The target was a bacterial DUF559 domain-containing protein, with the sequence: MDIGRARTLRKHLTEAEQRLWQELKRRQLAGMKFRRQQLIGPFIVDFVCFERRVIVEVDGGQYAEQSQYDADRTRWLEAQGYRVLRFWNNEVLAQTDAVAQAILECVDRRV

The starting binder was a nanobody, numbered here sequentially along its chain: EVQLVESGGGVVQPGGSLRLSCVASRIIFSRSQMAWYRQTPGNQRDWLATITPGGITIYADSVKGRFTVSRDNAKNTVYLQMNSLRPEDTALYYCRDKSTDYWGQGTLVTVSS

Computed backbone of the complex, before any changes:
């Protein structure tokens, strides 16, 4: 674990996060503005569209034991009115278009 | 309390097919990202497939083309159609709610001649 924020510099995006950002940046997805690494309450989220209250998280949950922290975080963020989509690193890297379509559907949904 | 109940496992010959079901209760199923995993003794649970609330599907390379995930929101059920089964597909199969980290108890699939 890095000692304090000086090492982190603003945590470097993983390869998966960088790949997904190429789909989200510059209002490419339904004209919605996504922001990276935003603080919401006590959590820094990977991507958020504030206008639609959609958060997108990319992590290594393809292995079961890595997901336990995320359940509490997700519950809290949903209680704040956000919808949280979670994708595994390998989902994003292998099927970026499908991931982007799922996000598009979520931000564009007709509720 | 969230409950996920898998079913449809059994014994099948190589090349055969099975359809697994997972019925969810006490969650907002229409908003849930659901996933299938499998586990052999002594190994971690491996992710196989994900289906999003809107029905977008994503597969691990090991099962792409052979397995199909689908959902029926009216029945709070997610399915895994497994075709062209191989002996290495023998495992305990689990469904999972990605949003809340709940797991089912698993259903056993055995592929053997």
């Amino acid at each position: 674990m890095d000692i304090g924020r000086a090492r982190t510099l603003r945590k470097h995006l993983t390869e998966a996060e960088q790949r997904l950002w190429q789909e989200l940046k510059r209002r490419q997805l339904a004209g919605m503005k996504f922001r990276r690494q935003q603080l919401i309450g006590p959590f820094i989220v990977d991507f958020v569209c504030f206008e639609r209250r959609v958060i997108v998280e990319v992590d290594g949950g393809q292995y079961a034991e890595q997901s336990q922290y995320d359940a509490d975080r997700t519950r809290w963020l949903e209680a704040q009115g956000y919808r949280v989509l979670r994708f595994w690193n390998n989902e994003v890297l292998a099927q970026t278009d499908a991931v982007a379509q799922a996000i598009l559907e979520c931000v564009d949904r007709r509720v | 309390e969230v409950q996920l109940v898998e079913s449809g496992g059994g014994v099948v010959q190589p090349g055969g097919s099975l359809r697994l079901s997972c019925v969810a209760s006490r969650i907002i199923f229409s908003r849930s990202q659901m996933a299938w995993y499998r586990q052999t003794p002594g190994n971690q649970r491996d992710w196989l497939a994900t289906i999003t609330p809107g029905g977008i599907t994503i597969y691990a390379d090991s099962v792409k083309g052979r397995f199909t995930v689908s959902r029926d929101n009216a029945k709070n059920t997610v399915y895994l159609q497994m075709n062209s089964l191989r002996p290495e597909d023998t495992a305990l199969y689990y469904c999972r709610d990605k949003s809340t980290d709940y797991w089912g108890q698993g259903t056993l699939v055995t592929v053997s001649s």

All structures were modelled rather than measured, so every effect on binding should be read as a prediction.

The first step combined Q33E in CDR1 with G55K and T57Y in CDR2. Binder Gln33 lay against target Leu85 and Arg86 and hydrogen-bonded to the Arg86 backbone, whereas Gly55 had no steady partner and Thr57 only grazed target Gln95 and Ala98. The substitutions were predicted to render the binder far less potent than the baseline. No reliable complex emerged, and they were discarded. Glutamate lacks glutamine's amide donor, which may have mattered beside the target backbone, although Q33E was not tested alone.

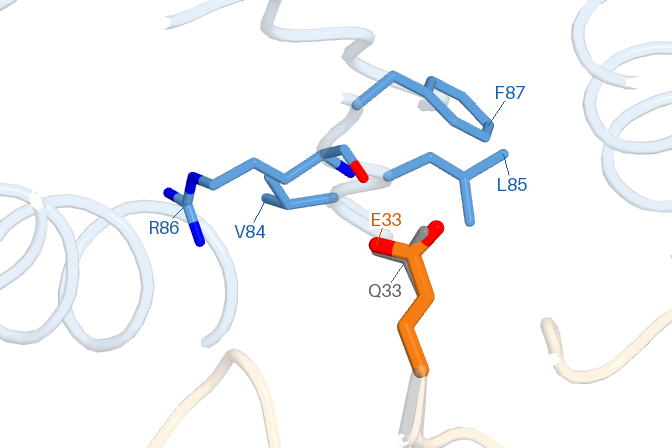
Q33E overlaid on the baseline pose near target Leu85 and Arg86, with the old side chain gray, the new one orange and target residues blue. Only one of the repeated predictions is pictured each time, with dashes for its possible hydrogen bonds; the discussion ignores those that don't recur across predictions.

The second step introduced R31K in CDR1, G54S in CDR2 and R96S in CDR3. Binder Arg31 made no lasting contact, Gly54 brushed target Glu105, and Arg96 hydrogen-bonded to target Ser67 and rested on Trp88. The predicted outcome was a gain in binding, and this variant became the baseline. Ser54 hydrogen-bonded to target Glu105, while Lys31 and Ser96 had no steady partners. Binder Tyr37 exchanged its bond to target Gly61 for packing on Trp88. A hydroxyl suits a helix-borne carboxylate, and removing the long arginine may have let the surfaces settle, but neither effect was isolated.

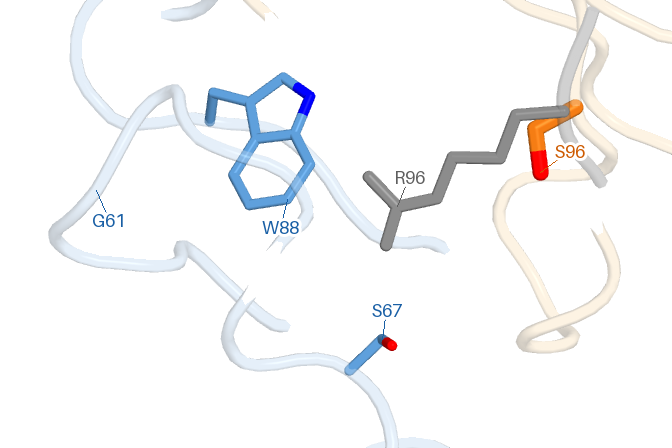
R96S beside target Gly61, Ser67 and Trp88.

Next came S96R and K98R, both in CDR3. Binder Ser96 was free of stable contacts, while Lys98 formed a salt bridge with target Glu91 and bonded to Arg86 through backbone hydrogen bonds. These changes were predicted to decrease affinity sharply and were dropped. The variant could not be placed with confidence. Since the starting design had accommodated Arg96, suspicion fell on Arg98, whose broad guanidinium group may not have fitted where the lysine did, or on the two arginines together.

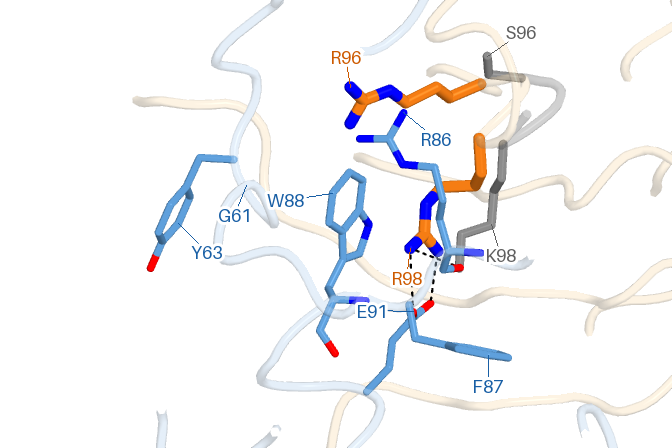
K98R and S96R near target Arg86, Trp88 and Glu91.

The fourth step made T50V and I58L in CDR2 and S99D in CDR3. Binder Thr50 hydrogen-bonded to target Glu91, Ile58 packed against target Phe87, Glu91, Gln95, Ala98 and Val99, and Ser99 skimmed target Thr74. With these substitutions, the complex was expected to be much less stable, so the baseline stood. No dependable pose was found. Valine resembles threonine in shape but offers Glu91 no hydroxyl, a plausible cost that could not be separated from the other changes.

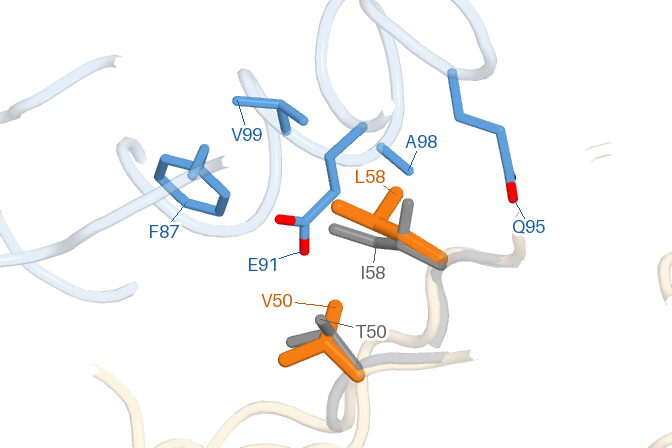
I58L and T50V overlaid on the baseline pose near target Phe87, Glu91 and Gln95.

K98A and S99N followed, replacing the binder lysine that engaged target Arg86 and Glu91 and the serine at the fringe of target Thr74. The models suggested that the pair would leave the binder far less potent, and it was set aside. The binding mode became uncertain. Alanine can preserve main-chain hydrogen bonds but cannot pair with a carboxylate, so the lost salt bridge was a likely contributor.

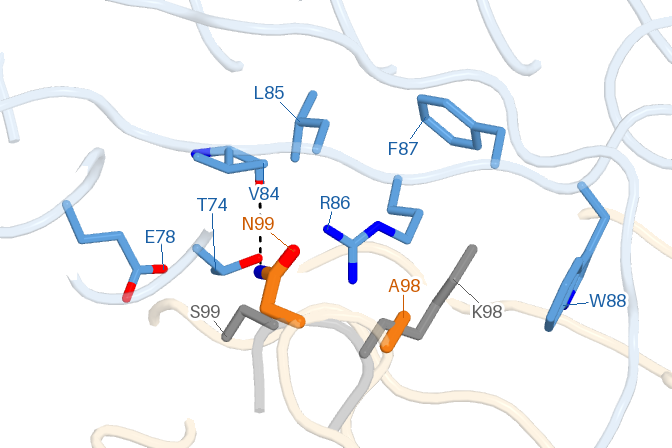
K98A and S99N near target Thr74, Arg86 and Trp88.

The sixth step joined I58K with S99Y and D101H in CDR3. Binder Ile58 covered the patch around target Phe87, Ala98 and Val99, Ser99 lay lightly against target Thr74, and Asp101 met target Ser67. The computed outcome was a large loss of binding, and the baseline was kept. The variant had no convincing placement. Burying a charge on a largely nonpolar patch may have been costly, as may the new rings in CDR3.

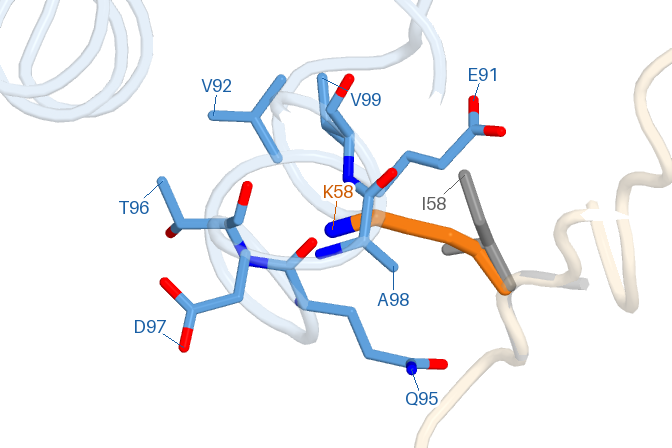
I58K overlaid on the baseline pose near target Glu91, Gln95, Ala98 and Val99.

In the seventh step, I28D in CDR1 accompanied S54G and K98L. Binder Ile28 had no consistent contact, Ser54 bonded to target Glu105, and Lys98 held target Arg86 and Glu91. Together the changes greatly decreased predicted affinity and were not retained. No trustworthy complex was obtained. Gly54 had been tolerated at the start, whereas leucine at position 98 supplied bulk without charge, again implicating the lysine without isolating it.

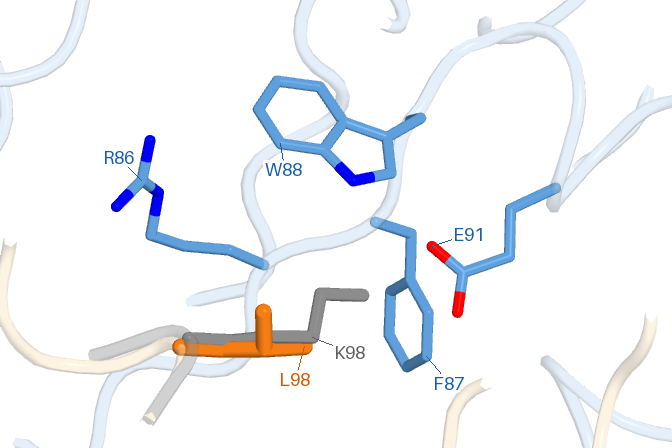
K98L overlaid on the baseline pose near target Arg86, Trp88 and Glu91.

S54I and I56L then altered the part of CDR2 facing a target helix. Binder Ser54 hydrogen-bonded to target Glu105, and Ile56 lay along target Gln101, Ala102 and Glu105. On acquiring both, the binder was expected to form a less stable complex, and the baseline remained. Leu56 kept the same neighbours, while Ile54 pressed on Glu105 without bonding to it. Trading a hydroxyl for hydrocarbon beside a carboxylate was the likelier cause, though leucine's different branching may have contributed.

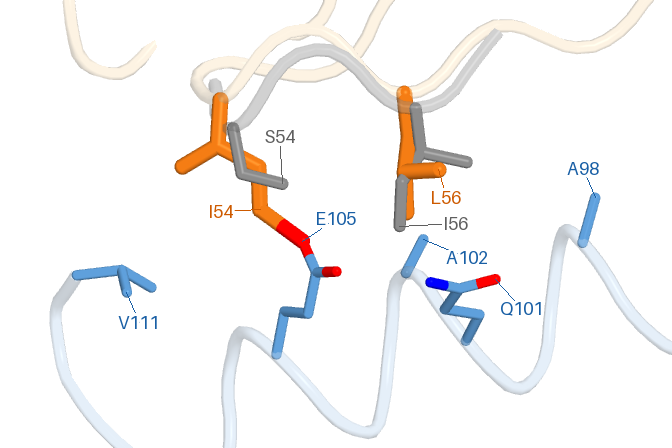
I56L and S54I beside target Gln101, Ala102 and Glu105.

The ninth step paired T52V with I58F, also in CDR2. Binder Thr52 scarcely reached target Ala102, while Ile58 sat on target Phe87, Glu91, Gln95, Ala98 and Val99. The pair was predicted to render the binder far more potent, and it was carried forward. Val52 now packed on target Ala102, and Phe58 retained the isoleucine's partners. The backbone of binder Thr57 also gained a hydrogen bond to target Gln95. A methyl in place of a hydroxyl suits an alanine neighbour, and an aromatic ring may have covered its patch more fully, but the credit belonged to the pair.

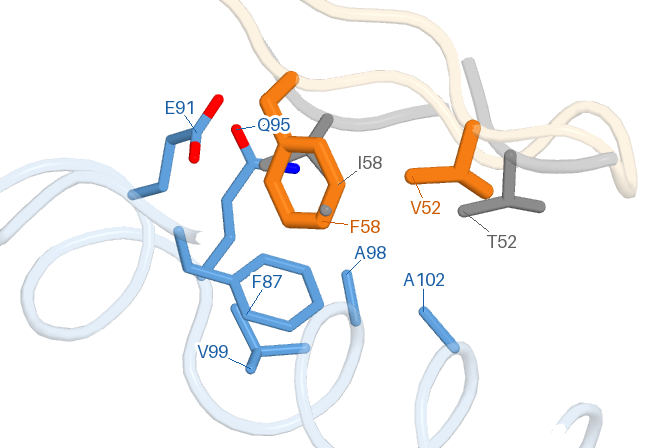
I58F and T52V near target Phe87, Glu91, Val99 and Ala102.

T57D was then tested alone, at the binder residue whose backbone bonded to target Gln95. Its predicted outcome was a loss of binding, and threonine was kept. Asp57 made only glancing contact with Gln95, and binder Thr100 lost its packing on target Ala64. Because the missing bond had come from the main chain, the effect was probably indirect, with the β-branched threonine better at holding an extended conformation.

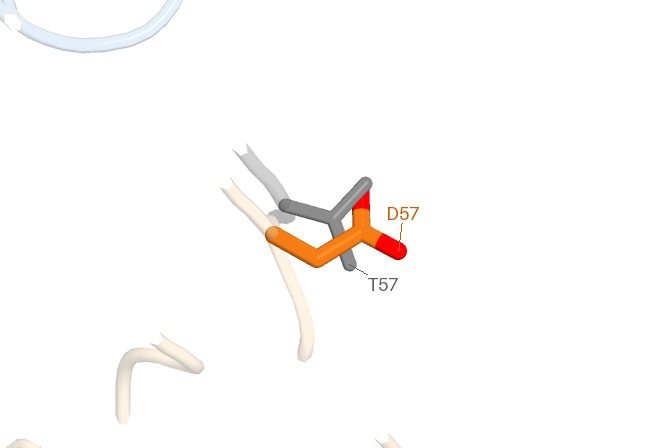
The T57D substitution in the binder.

The eleventh step, I56A, shortened the binder side chain resting on target Gln101 and Ala102. This change markedly decreased the modelled affinity and was rejected. Ala56 made no steady contact, and new interactions elsewhere, including a hydrogen bond from binder Tyr102 to target Arg75, did not compensate. The position evidently needed enough nonpolar bulk to reach the helix.

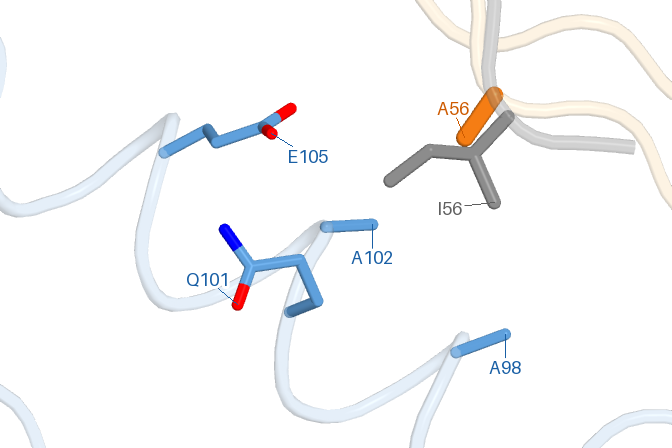
I56A near target Ala98, Gln101, Ala102 and Glu105.

S99V came next, at a CDR3 serine that by then leaned on target Tyr69. With valine there, the complex was expected to be more stable, and the variant became the baseline. Binder Val99 packed on target Val84 and hydrogen-bonded through its backbone to Tyr69. In the framework, Tyr37 regained its bond to target Gly61 and Arg45 met target Ala64, although Phe58 slipped off target Phe87. A compact nonpolar side chain probably suited the valine on the target's strand and helped seat the loop.

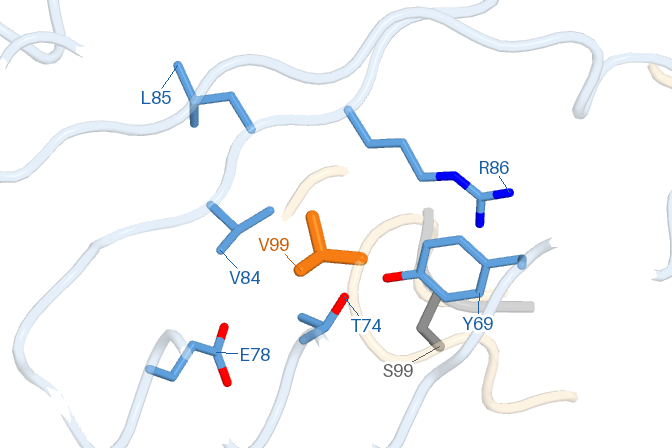
S99V near target Tyr69 and Val84, with the earlier binder overlaid on the variant's pose.

The thirteenth step, T50W, replaced the binder threonine bonded to target Glu91. It was predicted to make the binder far less potent and was abandoned. The models settled on no reliable pose. Tryptophan removed the hydroxyl and probably crowded the site. Together with the earlier variant carrying the similarly sized valine, this suggested that a small hydrogen-bond donor was preferred.

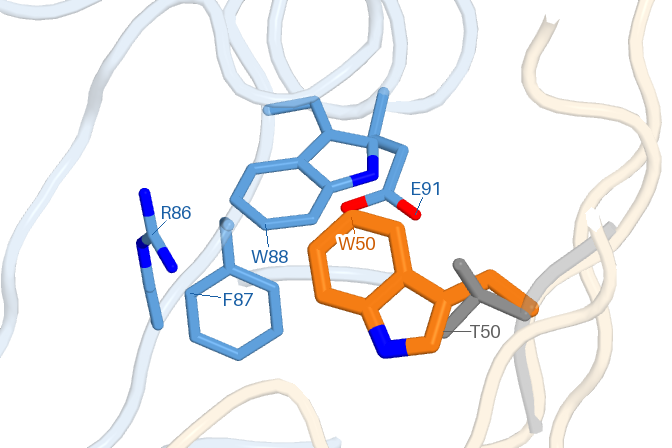
T50W overlaid on the baseline pose near target Phe87, Trp88 and Glu91.

I56V, F58R and V99K were then combined. Binder Ile56 touched target Gln101 and Ala102, Phe58 covered target Glu91, Gln95, Ala98 and Val99, and the binder's own Val99 engaged target Tyr69 and Val84. The predicted outcome was a severe loss of binding, leaving the baseline unchanged. No credible complex was recovered. Long cations had replaced nonpolar packing residues while position 56 was shortened, and any of these changes could have been responsible.

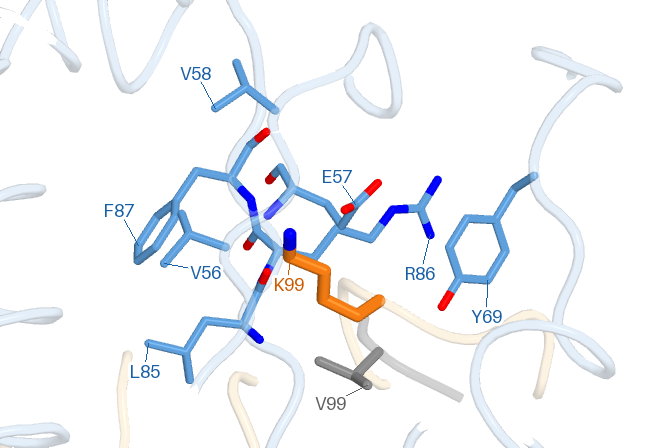
V99K overlaid on the baseline pose near target Tyr69, Leu85 and Arg86.

The fifteenth step applied I56N and F58L to the binder residues lying on the target surface from Glu91 to Ala102. These changes strongly decreased predicted affinity and were not adopted. The pose was again unresolved. Asparagine brought a polar amide to a packing site, and leucine offered less surface than phenylalanine, so both may have loosened the hold on the helix.

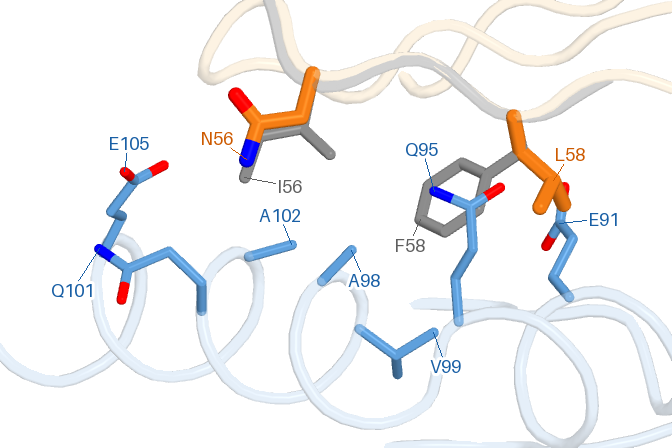
F58L and I56N overlaid on the baseline pose near target Gln95, Ala98 and Ala102.

The sixteenth step combined Q33E, I56Y and F58I. Binder Gln33 contacted target Leu85 and the Arg86 backbone, Ile56 met target Gln101 and Ala102, and Phe58 spanned target Glu91, Gln95, Ala98 and Val99. The resulting complex was expected to be much less stable, and the baseline was retained. No well-defined arrangement appeared. Ile58 had been compatible with earlier poses, which pointed more toward the lost amide at position 33 or an oversized ring at position 56.

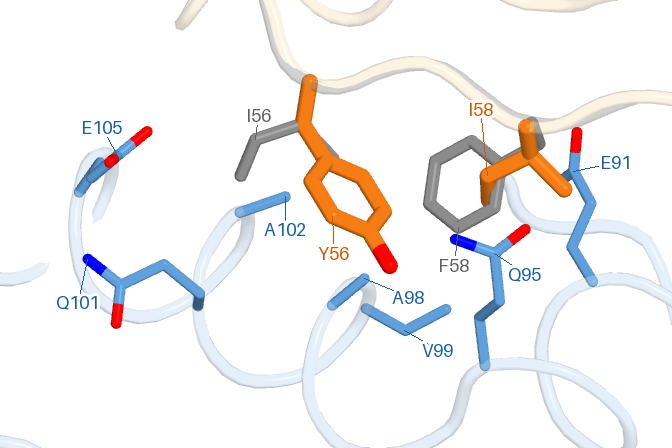
F58I and I56Y overlaid on the baseline pose near target Glu91, Ala98 and Ala102.

The best design overall carried R31K, T52V, G54S, I58F, R96S and S99V. It had a confidently modelled interface and was predicted to bind far better than the starting nanobody. Its sequence was: EVQLVESGGGVVQPGGSLRLSCVASRIIFSKSQMAWYRQTPGNQRDWLATIVPSGITFYADSVKGRFTVSRDNAKNTVYLQMNSLRPEDTALYYCSDKVTDYWGQGTLVTVSS

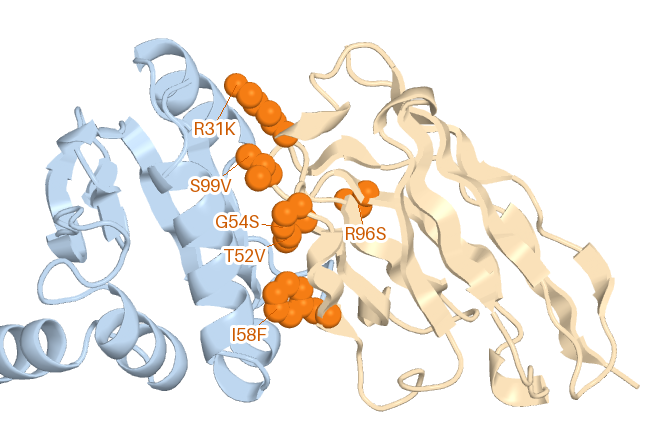
The final complex, with the target pale blue, the binder pale orange and side chains differing from the start shown as orange spheres.

The predictions favored a binder that gripped both the target strand from Arg83 to Trp88 and the helical surface beside it. Along the strand, they favored an amide at binder position 33, a lysine at 98 reaching target Glu91, and a compact nonpolar residue at 99 against target Val84. On the helical side, they favored isoleucine at binder position 56 and, as a pair, valine at 52 and phenylalanine at 58. Small hydroxyl residues at 50 and 54 served target Glu91 and Glu105, and threonine at 57 supported the backbone bond to target Gln95. The binder framework, including Tyr37, Arg45 and Trp47, held the target loop from Gly61 to Glu65, though it was never varied.

The clearest changes to avoid, each tested alone, were a large ring at binder position 50, truncation at 56 and aspartate at 57. Replacing Gln33 or Lys98, or placing a charge at 58 or 99, was also disfavored in the predictions, but only in combination with other substitutions.